# A nanobody interface with an MqsR family toxin

Target, a type II toxin-antitoxin system MqsR family toxin from Coriobacteriales (possibly a single domain of it): MGRERRRPTYSLATAKALAASGEISMNRRIRTFVKNRTDWVNASDFIRKLFEAADEAHFSKSMDLDIIPGTWADVYKIPFDGETWYVKFFIEGDAVRLNVLSANWDGYIH

Starting nanobody (VHH): QVQLVESGGGLVQPGRSLRLSCAASGYIADYLVMAWYRQAPGKQRELVASILDSGRTYYADSVKGRFTISRDNGKNTVYLQMNSLKPEDTAVYYCNVGFNDYWGQGTQVTVSS

Backbone model:
Amino acid sequence: MGRERRRPTYSLATAKALAASGEISMNRRIRTFVKNRTDWVNASDFIRKLFEAADEAHFSKSMDLDIIPGTWADVYKIPFDGETWYVKFFIEGDAVRLNVLSANWDGYIH
Amino acid sequence: QVQLVESGGGLVQPGRSLRLSCAASGYIADYLVMAWYRQAPGKQRELVASILDSGRTYYADSVKGRFTISRDNGKNTVYLQMNSLKPEDTAVYYCNVGFNDYWGQGTQVTVSS
């Protein structure tokens, strides 16, 4: 059961800093999407630049994660590289790593 | 398209242990979150345990202290060690990555006297 709320769970500044430092983990689907649908060669570099472009105004929602009980994910819709990107992520409780669950074109049907 | 194959289920007496295994297509190191779910007849599928690629784990309250999820990137396998099994643990057990709509056949665990 997925609940939603209208305010971020995580500091975007923290997310940007983790991305910039290379402290990124992401699902294989993201690597595949970036490789197949963009000119980017390295998905980690893509995510770093995507988060660099992110702004607080791009925030969409925070949502409850069933697979990781007690954890919320933030969703941003970020204009970047000619598209609007739907990005879903969470940060582990001690700000150690940016965990990117989704990154694909907004409205894209897999 | 993640293909996941569960094994290790069986019929056991209450209080006994089982170890479930999940083999994944591709490298499990590429999956941020892996999890075990279970579904008993007539009930909704429920999360049992999950593990991040960092090694951090999460457990449902009903199994906390009895079950241990782990992953071994060298063997490309995720495990669920189930100790002190109870009849209430009877279910088909599935592994998944949270964003994969594929659910294999699972592995049956039956805990009965």

The site spans target strands carrying S25, M26, F90, N99 and L101, a loop bearing the nonpolar I67, I68 and P69, the charged loop residues E92 and R97, and a helix presenting R28, R29 and R31. Numbering runs sequentially along each chain and follows no antibody scheme.

All complexes described here are models, and every binding outcome is predicted from them rather than measured. Each step makes one or more replacements in the binder and is compared with the incumbent, the best design up to that point.

## CDR2 and CDR1 against the target's strands and loops

Step 1 makes the CDR2 replacement S54W, which ranks worse. The serine forms a hydrogen bond with target E92, whereas the tryptophan variant has no reliable pose. A bulky indole may be a poor substitute for a small hydroxyl beside this carboxylate.

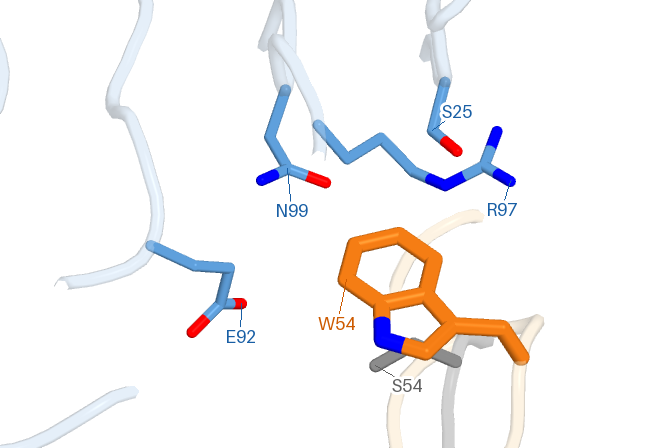
S54W near target S25, E92, R97 and N99, with the old side chain gray, the new one orange and target residues blue. The close-ups each come from a single predicted structure, whose polar contacts are dashed; a bond that most other predictions lack is treated as absent in the text.

In step 2, L32F in CDR1, the modelled interaction gets weaker. The leucine lies against target S25, M26, F90, N99 and L101, and its backbone hydrogen-bonds to target N27. Phenylalanine retains only the contacts with F90, N99 and L101, suggesting that a rigid ring fits these strands differently despite being hydrophobic too.

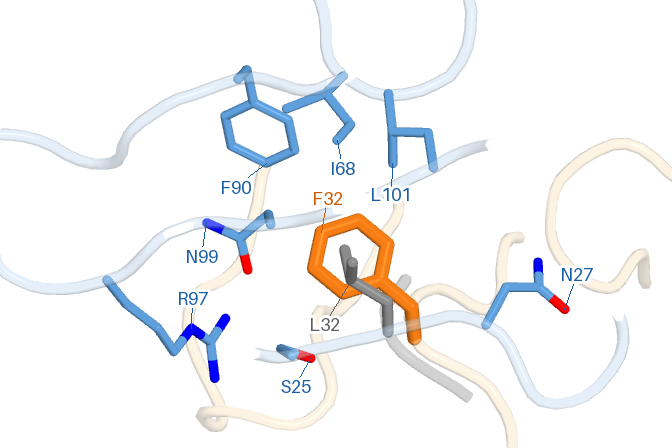
L32F among target S25, N27, F90, N99 and L101.

Step 3 combines S50G and L52R in CDR2, and the design ranks far worse. Binder S50 touches target I67 and hydrogen-bonds to its backbone, while binder L52 rests on target I68, F90 and E92. The variant cannot be placed with confidence. Either losing the hydroxyl or bringing a charge to a largely nonpolar patch could be responsible.

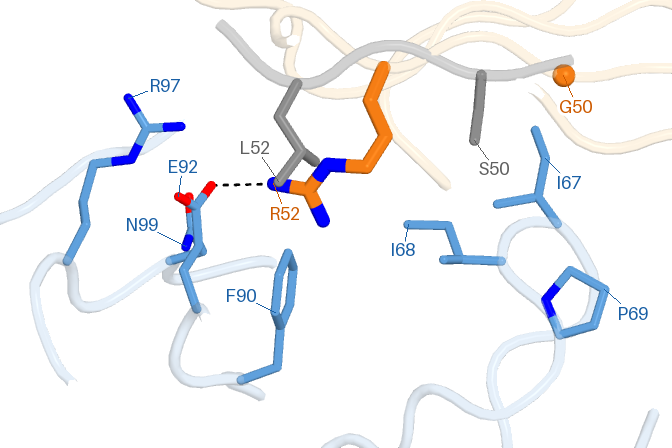
S50G and L52R beside target I67, I68, F90 and E92.

Y58L, the CDR2 replacement of step 4, is predicted to destabilize the complex severely. The tyrosine covers target I68 and P69, and with leucine no dependable pose emerges. Aromatic rings often stack well on proline, which may explain why a branched aliphatic group does not suffice.

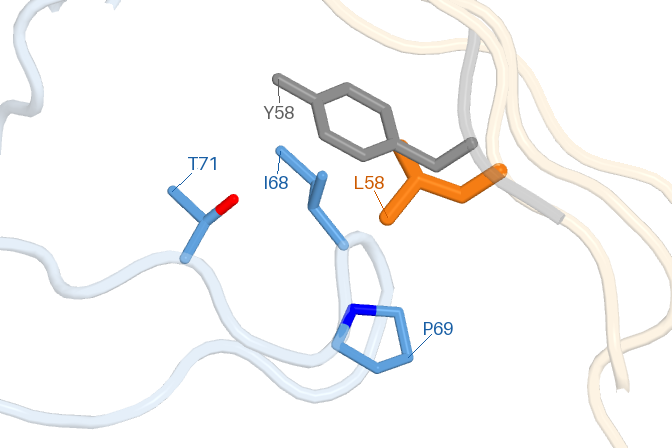
Y58L next to target I68, P69 and T71.

Step 5 pairs Y31F with L32F in CDR1, and the modelled interface deteriorates. Binder Y31 leans on target R28, but F31 finds no consistent partner, and F32 keeps only target L101. Binder D53 also loses its hydrogen bond to target S25 and comes near the like-charged target E92. Since L32F already ranks worse alone, the cost of removing the tyrosine hydroxyl is unclear.

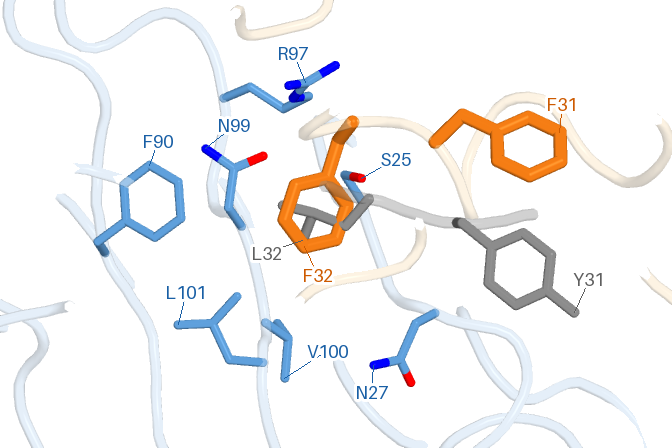
Y31F and L32F, with target S25, N27, F90, N99 and L101.

## CDR1 between the nonpolar loop and the arginine-rich helix

With V33L in CDR1, step 6 ranks better and becomes the incumbent. Both side chains contact target I67 and I68, but the longer leucine plausibly fills the space more completely. Binder Y37 now reaches target I67, binder Y58 hydrogen-bonds to target E92, and binder F99 meets target K88. The rearrangement costs binder L32 its contacts with target S25, N27 and F90.

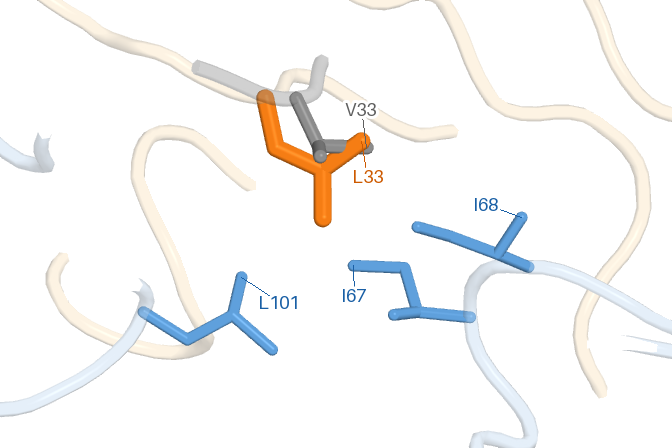
V33L facing target I67, I68 and L101.

Step 7 introduces I28T and L32I together in CDR1 and ranks far worse. In the incumbent, binder I28 has no persistent target contact and binder L32 touches target N99. The variant yields no trustworthy pose, and this step alone cannot divide the loss between the replacements.

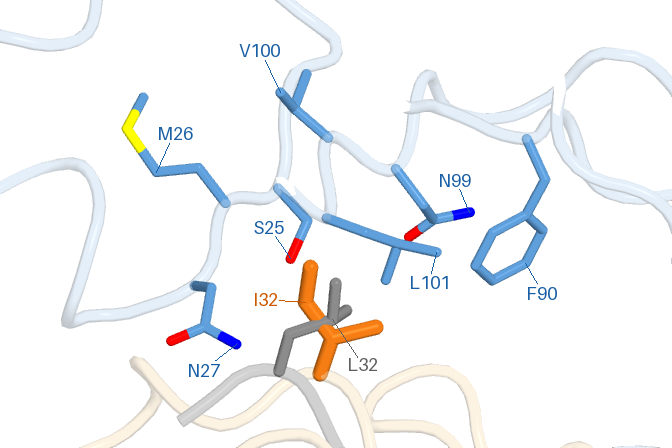
L32I amid target S25, M26, N27, F90, N99 and L101.

The modelled interaction weakens with Y31I, the CDR1 replacement of step 8. Isoleucine does not maintain the tyrosine's contact with target R28, and neighbouring binder D30 loses its salt bridge to that arginine. Binder S54 regains its hydrogen bond to target E92, but the new Y58 and F99 contacts of step 6 disappear. A purely nonpolar side chain seems to offer this arginine little.

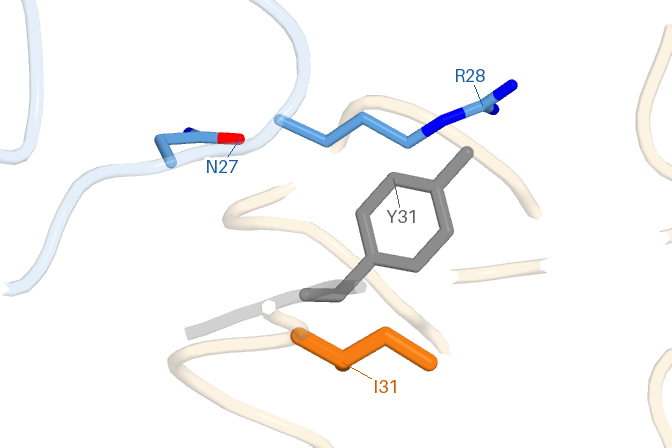
Y31I beside target N27 and R28.

Step 9 takes I28T by itself, and it ranks worse. Unlike the isoleucine, the threonine engages target R28, hydrogen-bonding through both backbone and side chain, and binder Y27 also touches that arginine. However, binder Y58 loses target E92, binder F99 loses target K88, and binder D101 loses its hydrogen bond to target N27. The local gain apparently fails to offset these wider losses.

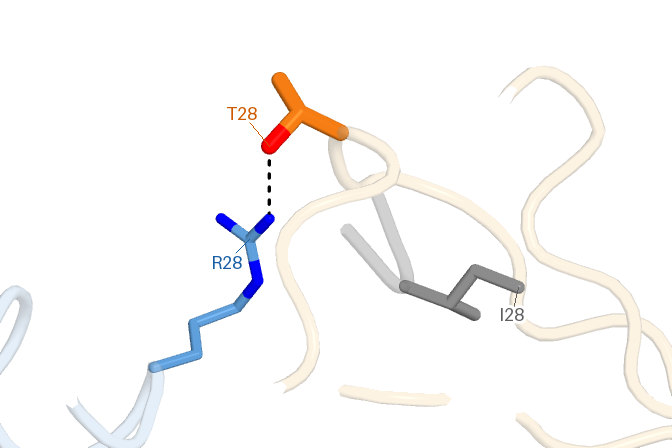
I28T near target R28, with the old binder superposed on the new pose.

In step 10, L33Y in CDR1, the modelled interface deteriorates sharply. The leucine sits against target I67 and I68, while the tyrosine variant has no credible pose. Taken with step 6, this suggests room for more than valine but not for a large ring with a polar tip.

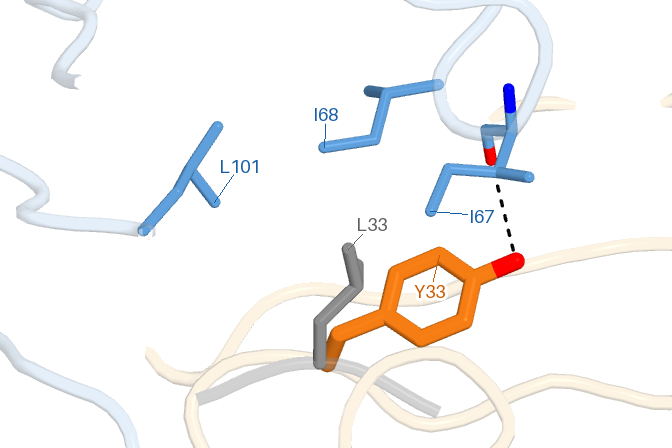
L33Y opposite target I67, I68 and L101.

Step 11 joins Y31E in CDR1 with R56L in CDR2 and ranks far better, giving a new incumbent. Where the tyrosine only rests on target R28, glutamate adds a salt bridge and a hydrogen bond to its backbone. Binder Y27 gains a backbone hydrogen bond to R28, and binder D30 engages target R31. Meanwhile, L56 still touches target E92 but gives up the arginine's salt bridges to target E92 and D94. The hydrogen bonds from binder Y58 to target E92 and from binder D101 to target N27 also lapse. Charge pairing at the helix is an attractive explanation, though this step does not separate the replacements.

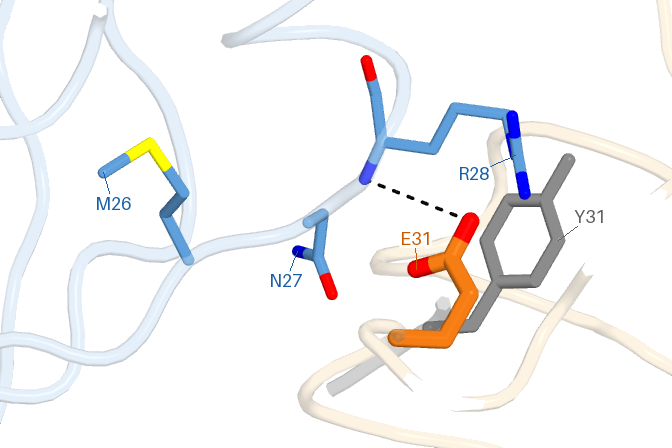
Y31E alongside target M26, N27 and R28.

L32I alone, in step 12, is predicted to destabilize the complex greatly. Isoleucine touches the same target residues as leucine does in this incumbent, S25, M26 and N99. Yet binder D30 lets go of target R31, binder E31 loses its hydrogen bond to the target R28 backbone, and binder D53 approaches the like-charged target E92. Branching next to the backbone may shift CDR1 enough to disturb its neighbours.

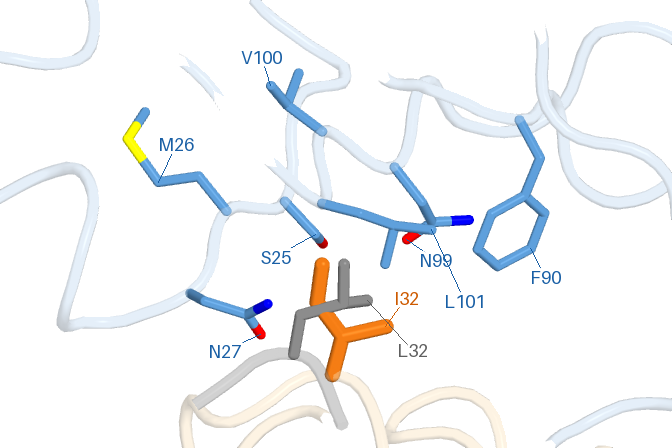
L32I with target S25, M26, N27, N99 and L101.

## The three CDRs across the loops, strands and helix

Step 13, Y58I in CDR2, makes the modelled interaction much weaker. Isoleucine still contacts target I68 and P69, but binder S50 no longer nestles against target I67, and binder D30 loses its backbone hydrogen bond to target R31. These changes hardly explain so large a drop. With step 4, the result points to a need for tyrosine's ring, its hydroxyl or both.

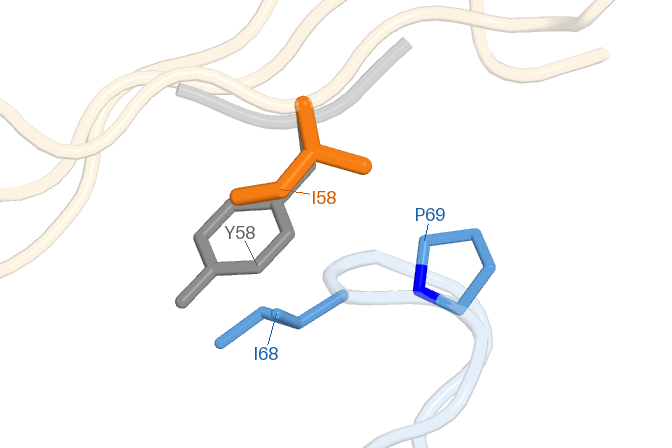
Y58I over target I68 and P69.

The CDR2 replacement S54D in step 14 ranks far worse. The incumbent's serine hydrogen-bonds to target E92, and the aspartate variant cannot be positioned reliably. Exchanging a hydrogen-bond donor for a carboxylate, beside both binder D53 and target E92, probably crowds negative charges together.

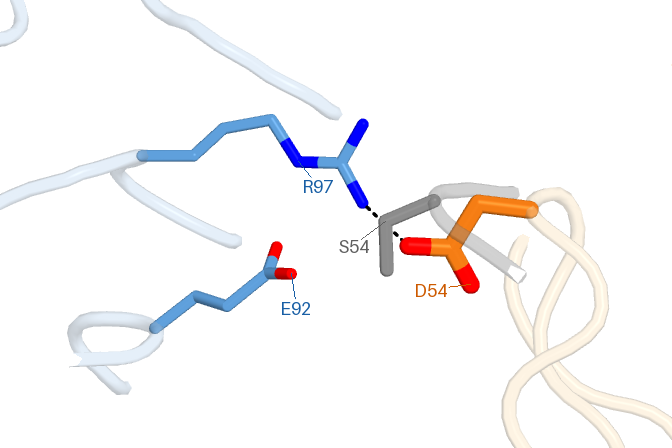
S54D near target E92 and R97.

Step 15 tries L32F on the present incumbent, and the modelled interface deteriorates markedly. Phenylalanine keeps the leucine's contacts with target S25, M26 and N99 and adds target N27 and L101. The backbone hydrogen bond to target R29 passes from binder D101 to binder F99. The contacts give no clear reason for the decline, but they show that touching more residues need not mean fitting better.

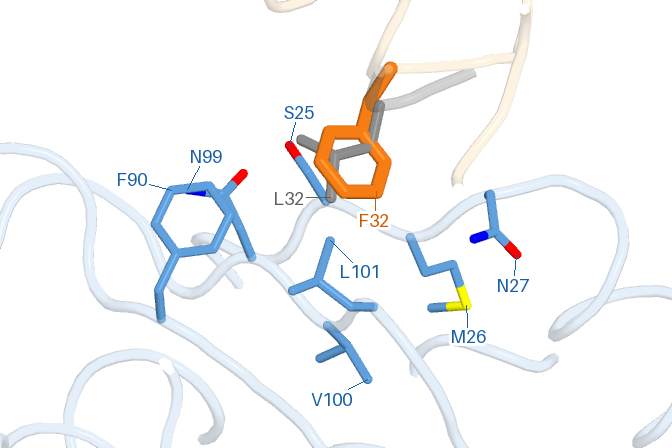
L32F surrounded by target S25, M26, N27, F90, N99 and L101.

D101E in CDR3, step 16, is predicted to destabilize the complex. Both acids lie against target R29 and form a salt bridge with it, but the glutamate variant lacks the backbone hydrogen bond. Packing between binder D30 and target R31, and between binder F99 and target L65, is also lost. With charge conserved, the extra methylene presumably upsets the spacing.

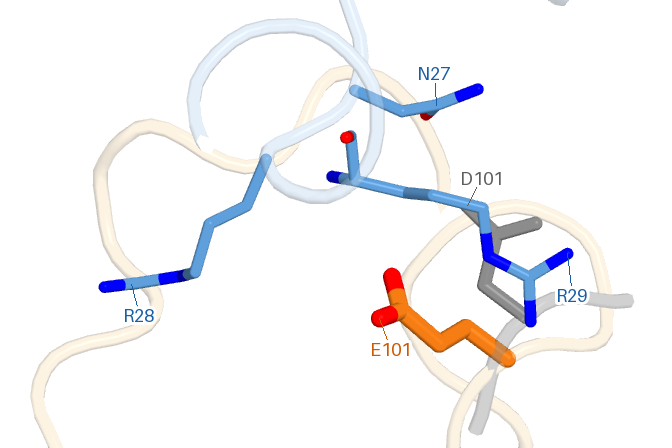
D101E beside target N27, R28 and R29.

Step 17 makes D53K and S54K in CDR2, and the pair ranks far worse. Binder D53 hydrogen-bonds to target S25 and forms a salt bridge with target R97, while binder S54 bonds to target E92. No convincing pose remains with the lysines. Reversing the charge opposite R97 is a plausible cause, although neither replacement is tested alone.

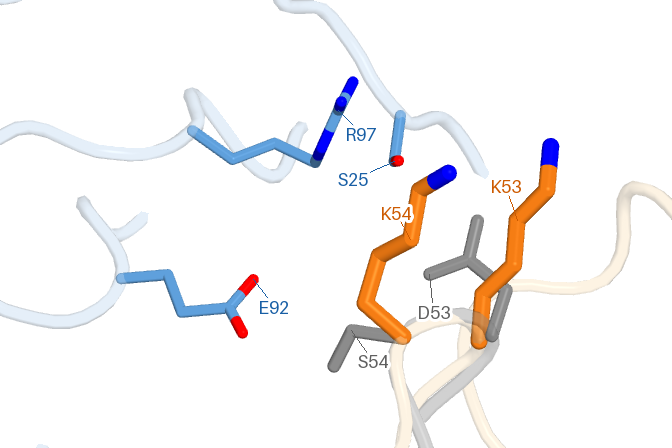
D53K and S54K facing target S25, E92 and R97.

With L56R in CDR2, step 18 ranks better and becomes the incumbent. The leucine merely touches target E92, whereas the restored arginine forms a salt bridge with it. This reversal also isolates Y31E: it is now the only difference from the step 6 design, so the large gain in step 11 can be assigned to the glutamate.

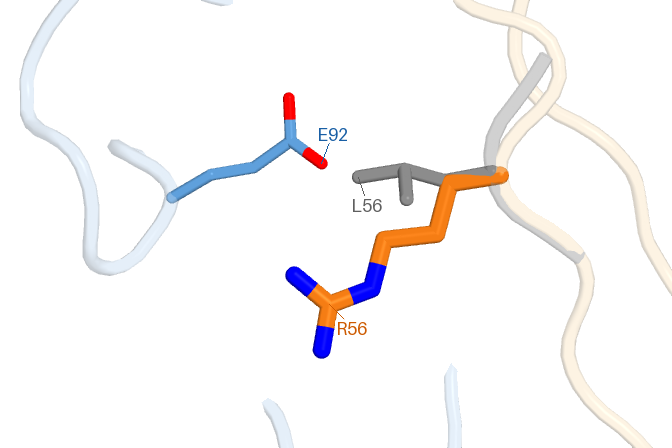
L56R next to target E92.

## The assembled interface

The best design overall is that of step 18, which carries Y31E and V33L. It ranks far better than the starting nanobody, and its interface is predicted with confidence.

Final sequence: QVQLVESGGGLVQPGRSLRLSCAASGYIADELLMAWYRQAPGKQRELVASILDSGRTYYADSVKGRFTISRDNGKNTVYLQMNSLKPEDTAVYYCNVGFNDYWGQGTQVTVSS

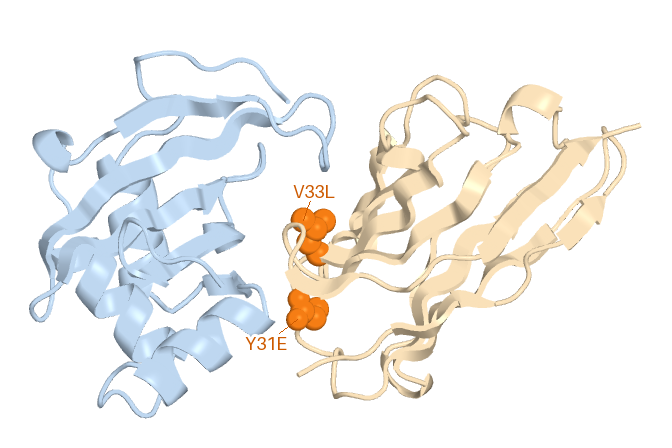
The whole final complex, with the target pale blue, the binder pale orange and side chains that differ from the start as orange spheres.

Against this target, the predictions favor a closely fitted hydrophobic surface bordered by complementary charges. At the helix, they favor glutamate at binder position 31 for target R28 and the shorter aspartate at 101 for target R29, while binder D30 pairs with target R31. Around target I67, I68 and P69, they favor leucine at binder position 33 and tyrosine at 58. Binder A35, Y37, L47, S50, L52 and F99 complete the cover over this loop and the nearby strands, though none is varied alone. On the strands, binder position 32 does best as leucine.

In CDR2, the models favor keeping D53 opposite target R97 and arginine at 56 opposite target E92. Serine outranks the alternatives tried at binder position 54, although its hydrogen bond to E92 does not persist in every model, including the final one.

The predictions disfavor phenylalanine or isoleucine at binder position 32, tyrosine at 33, aliphatic residues at 58, bulk or negative charge at 54, and the lysine pair at 53 and 54. They also disfavor isoleucine at 31 and threonine at 28. Even a conservative replacement, or one that adds contacts, can rank worse, so each is best judged by what the whole modelled interface retains.